The starting design is a 90-residue minibinder that lays two helices against a largely helical face of a transcriptional repressor from Alphaproteobacteria. All structures and binding effects described here are computed rather than measured.

Target: MNRTRNEALVYEFLESHGKPASAYGILDALRQDGLKAPLQVYRALSKLIESGAVHRIESLNAFVACRHHHCGDSPVSIFMLCDQCEDVTETVDDSAASMLDQICATRGFTGARRVIEITGTCAACSGSAH

Starting design: MDYIERLAEEIAEVAEEGRLPVRLEVGAASSGRAALDVYSADHRAKMYFILLADLFGVRPDYEAEASAYREGGRIVHVLRVIALDEPASQ

Backbone model:
């Protein structure tokens, strides 16, 4: 809502793209829209990440638009990454959050940020592989 | 040379906008080419330096790398950008 033009372009690209995109891929895709300089993409992405509108997928060094709003307790972001089609599903699971909190508490660790990345095969690719 | 120093000023500006404390050093790499080193012990620097390295490192006029080292029990993140005067000719 309080996004600059460049932030909106980056967010809308990621949202419509539906798959993770690298910073270079974002720069390349948005050249025609006027985002030609690396620092323009850097400024937009850093703001979107800080606001929570975009997530970085650490194992892929790539970015996705946030699709979920959490209700209730402290959520944990779970990303399921398909090895075949590169689709990413973001979900929240209260049981996983509770389990991670319990593990941290047993060791006196304060977890500030909790992320789970799972690689595998999505339902579409499993059903269509044969 | 003005090129790497201008880049240093631009990176300092975007770091200040994001309130990311950084220290910058302009100099020369072991190859003799102009180099910019950016340092930060702020934990947010890990992601931001990786992002910058990705954006600059595929361009023909730069080499860029994000790394880290431990100093006094703290992790210091480093972004290194090396200016290439004649890309593709190397």
């Amino acid at each position: 809502m309080n996004r600059t033009r460049n932030e909106a372009l980056v967010y809308e690209f990621l949202e419509s793209h539906g798959k993770p995109a690298s910073a270079y891929g974002i720069l390349d895709a948005l050249r025609q829209d006027g985002l030609k300089a690396p620092l323009q993409v850097y400024r937009a992405l850093s703001k979107l990440i800080e606001s929570g509108a975009v997530h970085r997928i650490e194992s892929l060094n790539a970015f996705v638009a946030c699709r979920h709003h959490h209700c209730g307790d402290s959520p944990v972001s779970i990303f399921m990454l398909c090895d075949q089609c590169e689709d990413v599903t973001e979900t929240v699971d209260d049981s996983a959050a509770s389990m991670l909190d319990q593990i941290c508490a047993t060791r006196g660790f304060t977890g500030a940020r909790r992320v789970i990345e799972i690689t595998g095969t999505c339902a579409a690719c499993s059903g269509s592989a044969h | 040379m003005d090129y790497i120093e201008r880049l240093a000023e631009e990176i300092a500006e975007v770091a200040e906008e994001g309130r990311l404390p950084v220290r910058l050093e302009v100099g020369a790499a072991s190859s003799g080419r102009a180099a910019l080193d950016v340092y930060s012990a702020d934990h947010r620097a890990k992601m931001y330096f990786i992002l910058l390295a990705d954006l600059f490192g595929v361009r023909p006029d730069y080499e860029a790398e994000a790394s880290a080292y431990r100093e006094g029990g703290r992790i210091v993140h480093v972004l290194r950008v090396i200016a290439l005067d004649e890309p593709a000719s190397q």

Binder helix 2 supplies most of the interface. Its Y48, L51, L52 and L55 gather around target Y42, while its F56 lies against target P38 and L39. From helix 1, V14 meets target Y42 and R43, and E17 forms a salt bridge with that arginine. Each design is compared with the reference, the best design so far, which is initially the starting sequence.

The first design carries L51G, at a helix 2 leucine that contacts target Y42, L45 and F63. It ranks far lower, and no reliable binding pose emerges. Glycine probably leaves this hydrophobic patch uncovered, and its flexibility may also destabilize the helix.

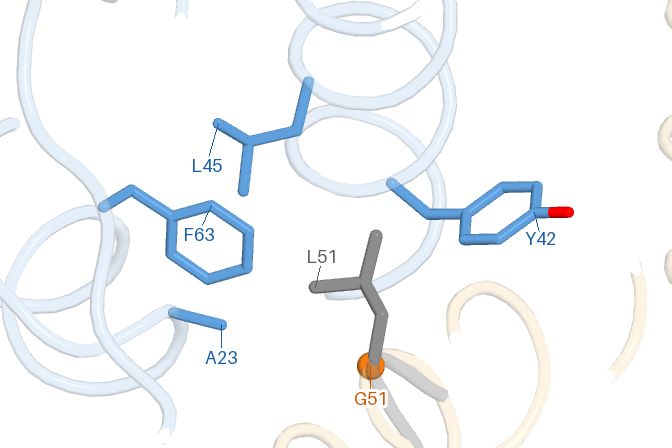
L51G is overlaid on the earlier pose near target Y42, L45 and F63, with the old side chain gray, the new residue orange and target residues blue. Dashes in these pictures mark polar contacts in a single prediction; the text goes by what most predictions agree on, which may be fewer bonds.

M47K replaces a helix 2 methionine that rests against target I49 and R56. The design is predicted to bind more weakly, and its placement is uncertain. A plausible cause is that lysine brings positive charge near the arginine while offering the isoleucine a poorer nonpolar partner.

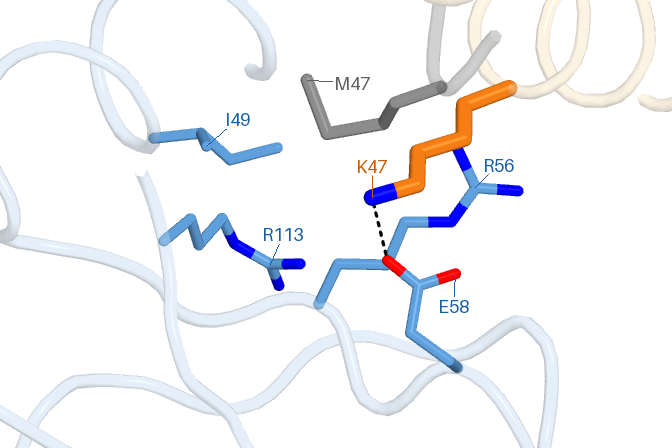
M47K is shown with target I49, R56, E58 and R113.

V58G and D85N are made together. Binder V58, at the end of helix 2, touches target Y24, whereas loop residue D85 has no lasting target contact. The ranking is essentially unchanged, and neither replacement is kept. G58 only grazes the tyrosine and N85 remains unengaged, suggesting that the valine contact adds little.

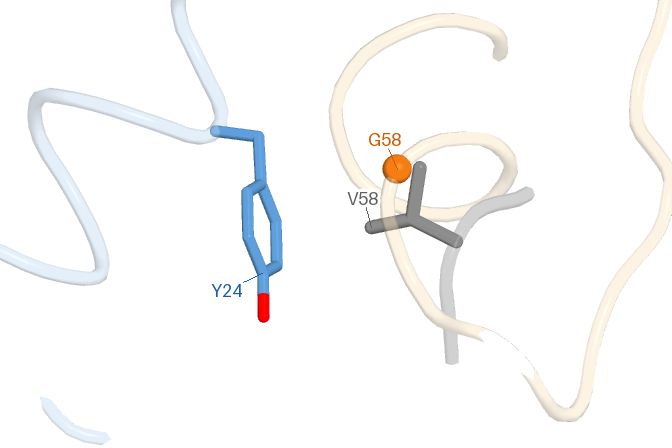
V58G is shown beside target Y24.

L51I substitutes an isomer for the leucine that meets target Y42, L45 and F63. This design is far superior by the score and becomes the reference. I51 contacts target Y42 and F63 but no longer L45, so the contacts alone do not explain the gain. A side chain that branches nearer the backbone may fit better against the aromatic rings.

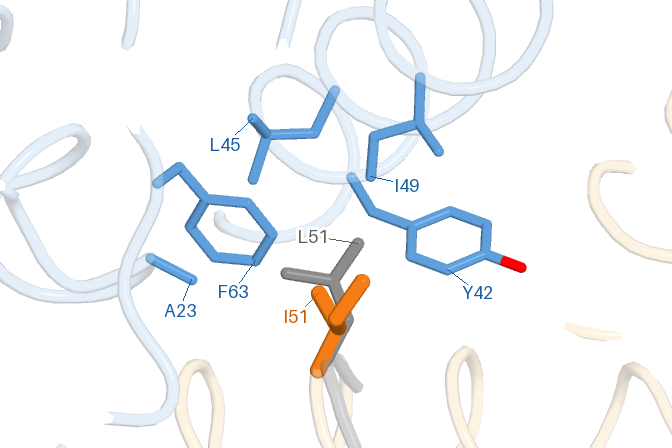
L51I is shown among target Y42, L45, I49 and F63.

The next design combines Y48H with V58G. Binder Y48 lies against target Y42 and S46 and hydrogen-bonds to target E50, while V58 touches target Y24. The pair is expected to enhance affinity, and both replacements join I51 in the reference. H48 rests on target Y42 and hydrogen-bonds to it, and G58 makes a backbone hydrogen bond to target Y24. Either new bond could contribute, and this design does not separate them.

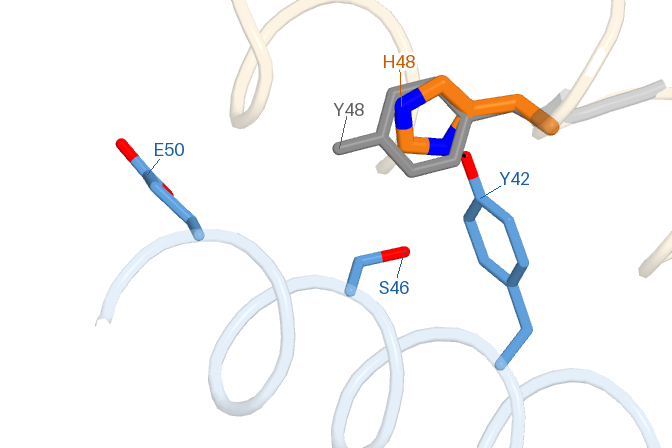
Y48H is shown with target Y42, S46 and E50.

I50E and D54E both alter helix 2, where I50 only skims target R56 and N61, and D54 hydrogen-bonds to the backbone of target A23 and Y24. Predicted binding stays about the same, so the reference stands. Binder E50 forms a salt bridge with target R56. E54 keeps the backbone bonds, packs against the same residues and adds a hydrogen bond to target S22. The added polar contacts may only repay the cost of shedding water and ordering flexible side chains.

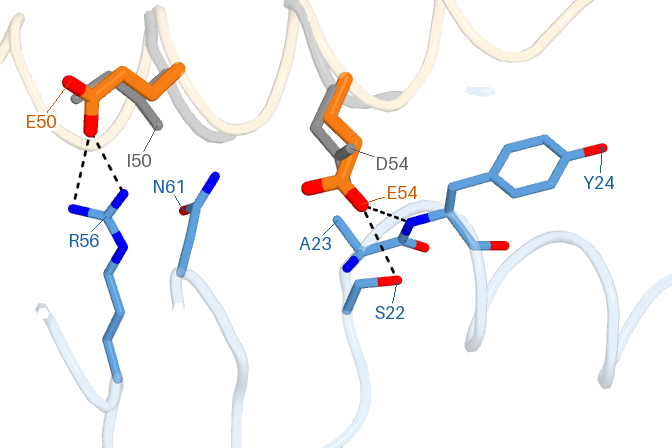
I50E and D54E are shown with target S22, A23, Y24, R56 and N61.

E13D changes a helix 1 residue in slight contact with target R43, and the accompanying H48Y replaces the histidine bonded to target Y42. The design ranks lower. D13 makes no persistent contact, Y48 regains its original partners, including target E50, and binder I51 loses its packing against target Y42. Histidine may suit the space around that target ring better, although an effect of E13D cannot be excluded.

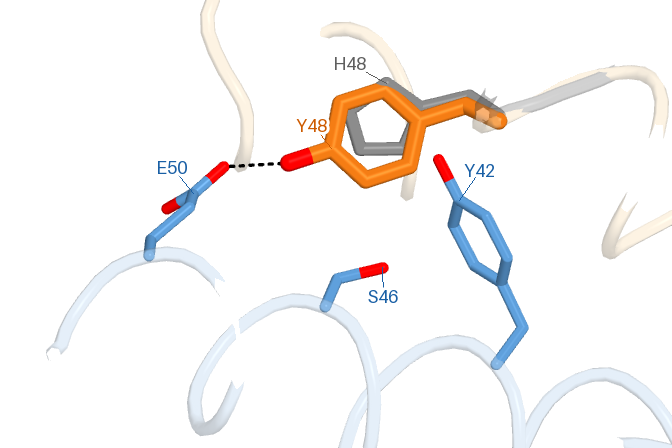
H48Y is shown with target Y42, S46 and E50.

R59E reverses the charge of the loop residue just after helix 2, which leans on target P38. The replacement is computed to be strongly unfavorable. E59 has no steady partner, binder I11 loses contact with target L39, and G58 loses its bond to target Y24, although H48 gains one to target S46. These scattered changes suggest that the arginine helps set the position of the whole binder.

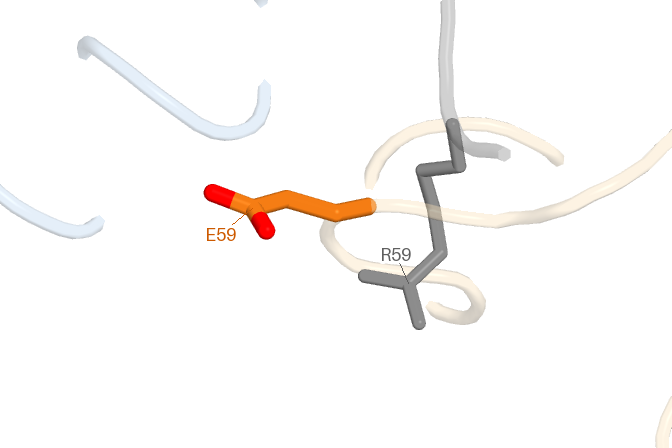
R59E is shown with the old binder laid onto the new pose.

In L52E, glutamate takes the place of a helix 2 leucine packed against target Y42. Binding is predicted to be much weaker, with no dependable pose. Burying a carboxylate against an aromatic ring is likely to be costly where leucine provides hydrophobic contact.

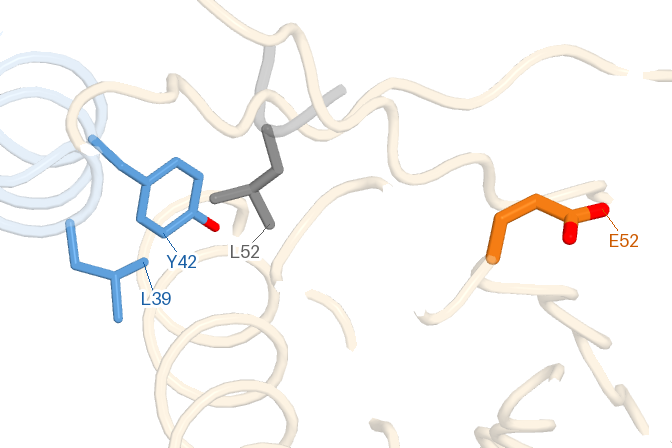
L52E is overlaid on the earlier pose beside target L39 and Y42.

Another design pairs H48Q, at the histidine bonded to target Y42, with R59E, at the arginine touching target P38. It is far inferior by the score and cannot be placed with confidence. Because R59E alone produces a large drop, the effect of glutamine remains unknown.

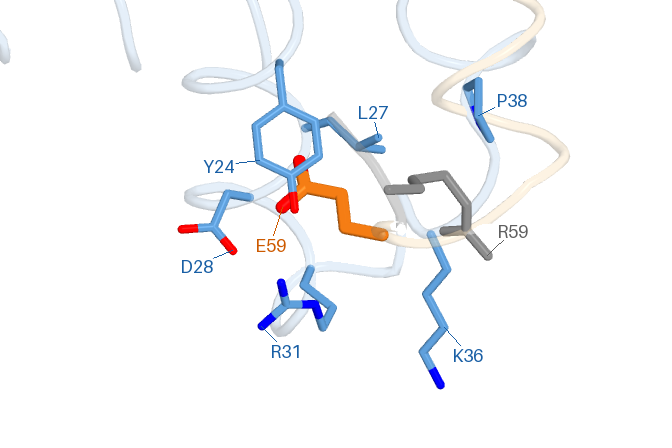
R59E is overlaid on the earlier pose near target Y24, D28, R31, K36 and P38.

I51L and L52V change neighboring binder residues that both contact target Y42, with I51 also reaching target F63. The combination ranks far lower, and its binding geometry is unresolved. Restoring leucine at position 51 undoes a large gain and could account for the result, so the cost of the shorter valine, if any, is unclear.

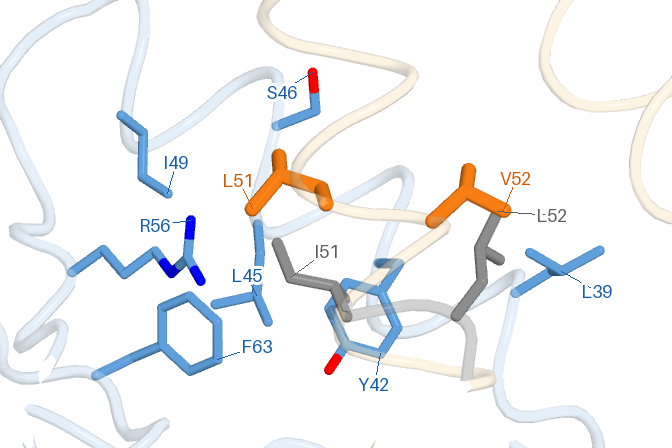
I51L and L52V are shown with target L39, Y42, L45 and F63.

E17W and D54I replace two binder carboxylates, the first paired with target R43 and the second bonded to the backbone of target A23 and Y24. Together they are expected to reduce affinity sharply. W17 lies against target K47, and I54 against target A23, Y24 and N61. This packing apparently cannot make up for the lost salt bridge and hydrogen bonds, though the share of each replacement is unknown.

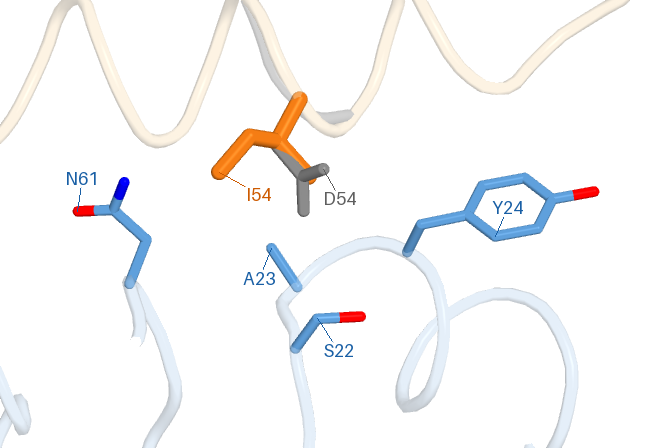
D54I is shown with target S22, A23, Y24 and N61.

G58F puts an aromatic ring at the end of helix 2, where glycine makes a backbone hydrogen bond to target Y24. The computed effect is highly unfavorable. F58 finds no stable contact, binder I11 and F56 disengage from target L39, and R59 leaves target P38. Since valine is tolerated here in earlier designs, the larger ring may exceed the available room and shift the binder.

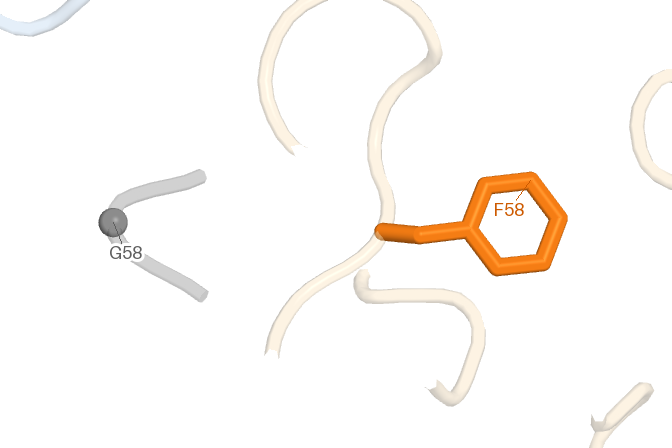
G58F is shown with the old binder laid onto the new pose.

V14A, at the helix 1 valine touching target Y42 and R43, is combined with D54E, at the aspartate bonded to the backbone of target A23 and Y24. The design ranks about level with the reference and is not carried forward. A14 keeps the valine's partners. E54 packs against target A23 and Y24 and hydrogen-bonds to target S22, N61 and the Y24 backbone. Both positions seem to accept a change in size that preserves their chemistry.

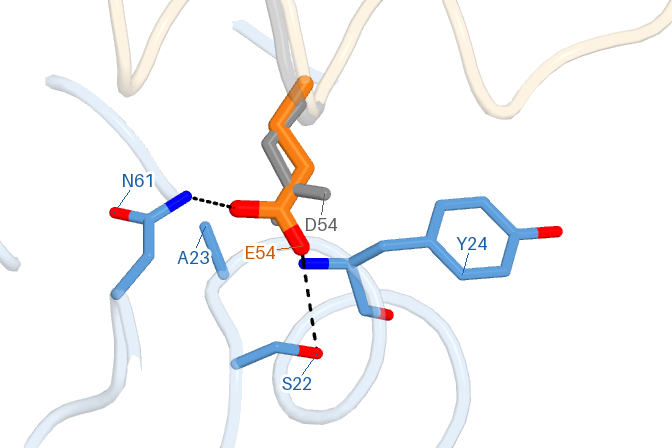
D54E is shown with target S22, A23, Y24 and N61.

F56N exchanges the helix 2 phenylalanine lying over target P38 and L39 for asparagine. The design is predicted to bind far more weakly, and no convincing pose is found. A small polar amide is probably a poor substitute for a broad ring against these nonpolar residues.

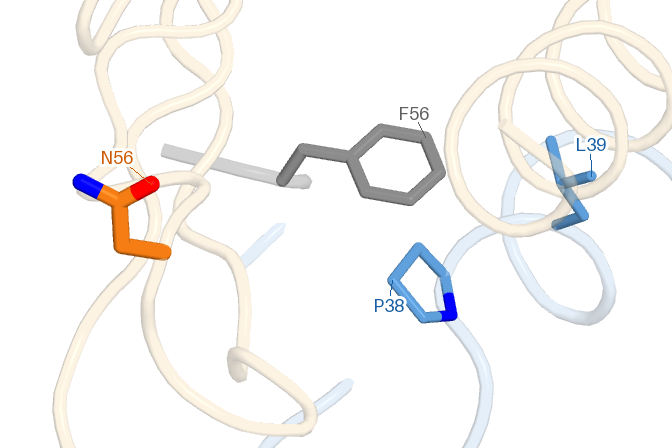
F56N is overlaid on the earlier pose beside target P38 and L39.

E10S shortens a helix 1 glutamate that, in the current reference, only brushes target L39. The replacement is computed to be roughly neutral and is not retained. Serine makes similarly faint contact, consistent with a peripheral position where neither length nor charge matters much.

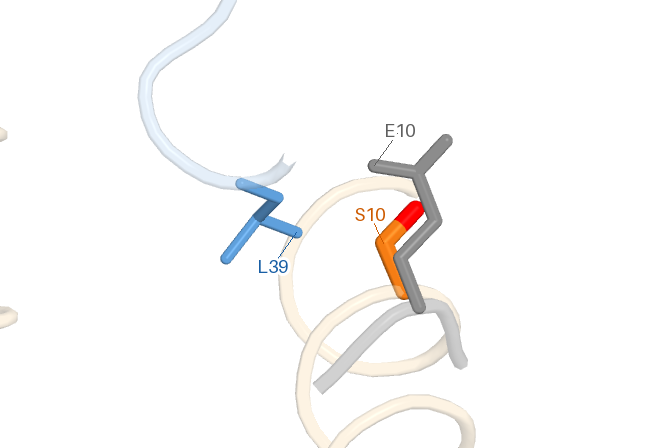
E10S is shown beside target L39.

E17Y replaces the helix 1 glutamate that forms the salt bridge with target R43. The result is inferior by the score. Y17 instead engages target K47 through packing and a hydrogen bond. As in the design containing E17W, an aromatic side chain trades the arginine for the lysine, and the original charge pair appears to be worth more.

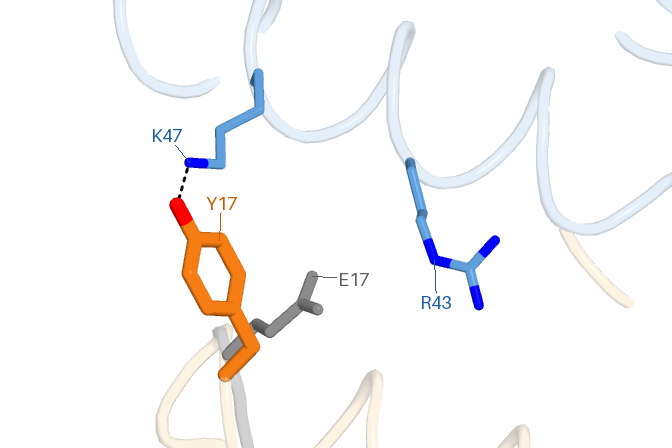
E17Y is shown with target R43 and K47.

I51L is next paired with L52Y, altering the isoleucine against target Y42 and F63 and the adjacent leucine against target Y42. A large reduction in affinity is expected, and the complex has no well-defined arrangement. Tyrosine may crowd the target ring, but the loss of I51 could be sufficient explanation.

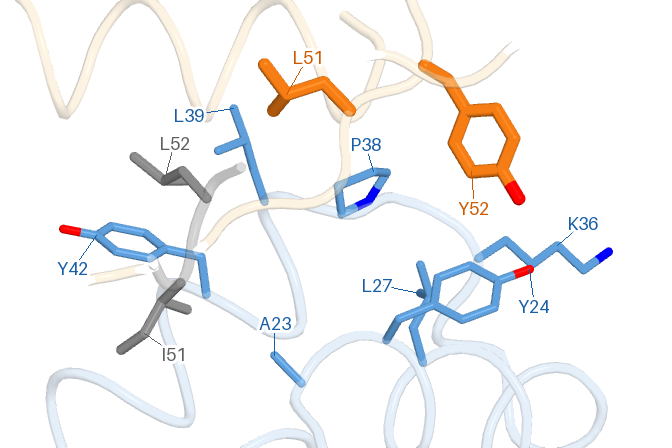
I51L and L52Y are overlaid on the earlier pose near target A23, P38, L39 and Y42.

L52F and F56N together replace the leucine beside target Y42 and the phenylalanine over target P38 and L39. This design ranks much lower, with a pose too uncertain to assign contacts. F56N is strongly unfavorable by itself, so the outcome says little about phenylalanine at position 52.

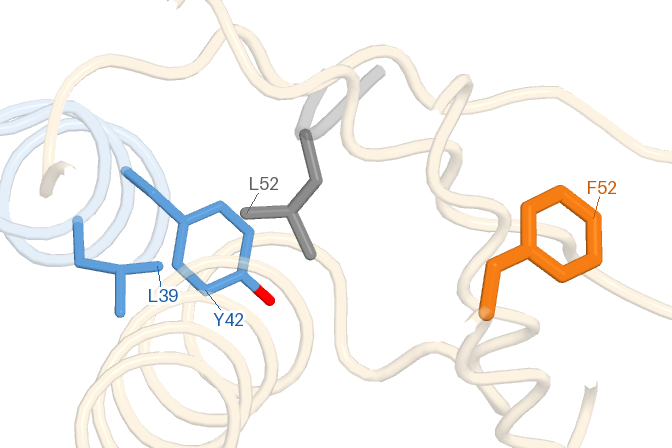
L52F is overlaid on the earlier pose beside target L39 and Y42.

The best design overall carries Y48H, L51I and V58G. It ranks far higher than the starting design, and its interface is predicted with confidence.

Final design: MDYIERLAEEIAEVAEEGRLPVRLEVGAASSGRAALDVYSADHRAKMHFIILADLFGGRPDYEAEASAYREGGRIVHVLRVIALDEPASQ

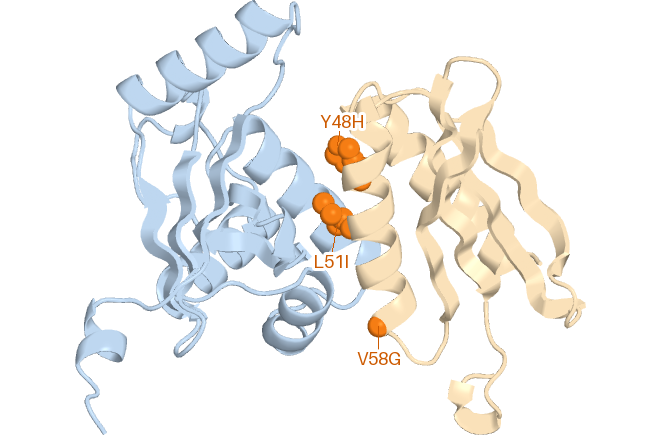
The final complex is shown with the target pale blue, the binder pale orange and the side chains that differ from the start as orange spheres.

Against this target, the predictions favor a closely fitted hydrophobic face on binder helix 2. Position 51 prefers isoleucine to leucine or glycine against target Y42 and F63. Leucine suits position 52 beside target Y42, phenylalanine suits position 56 over target P38 and L39, and methionine is preferred to lysine at position 47 near target I49 and R56. Binder L55 sits among target A23, L27, P38, V41 and Y42, although no design varies it.

Around this core, the predictions favor specific partners: binder E17 for target R43, a carboxylate at position 54 for the backbone around target Y24, and R59 beside target P38. Binder H48 and G58 are favored as a pair, hydrogen-bonding to target Y42 and Y24 respectively. Binder positions 10, 14 and 50 appear more permissive, and additional contacts do not by themselves raise the ranking. The predictions argue against charged or small polar side chains on the hydrophobic face, an aromatic ring at position 17 or 58, and a negative charge at position 59.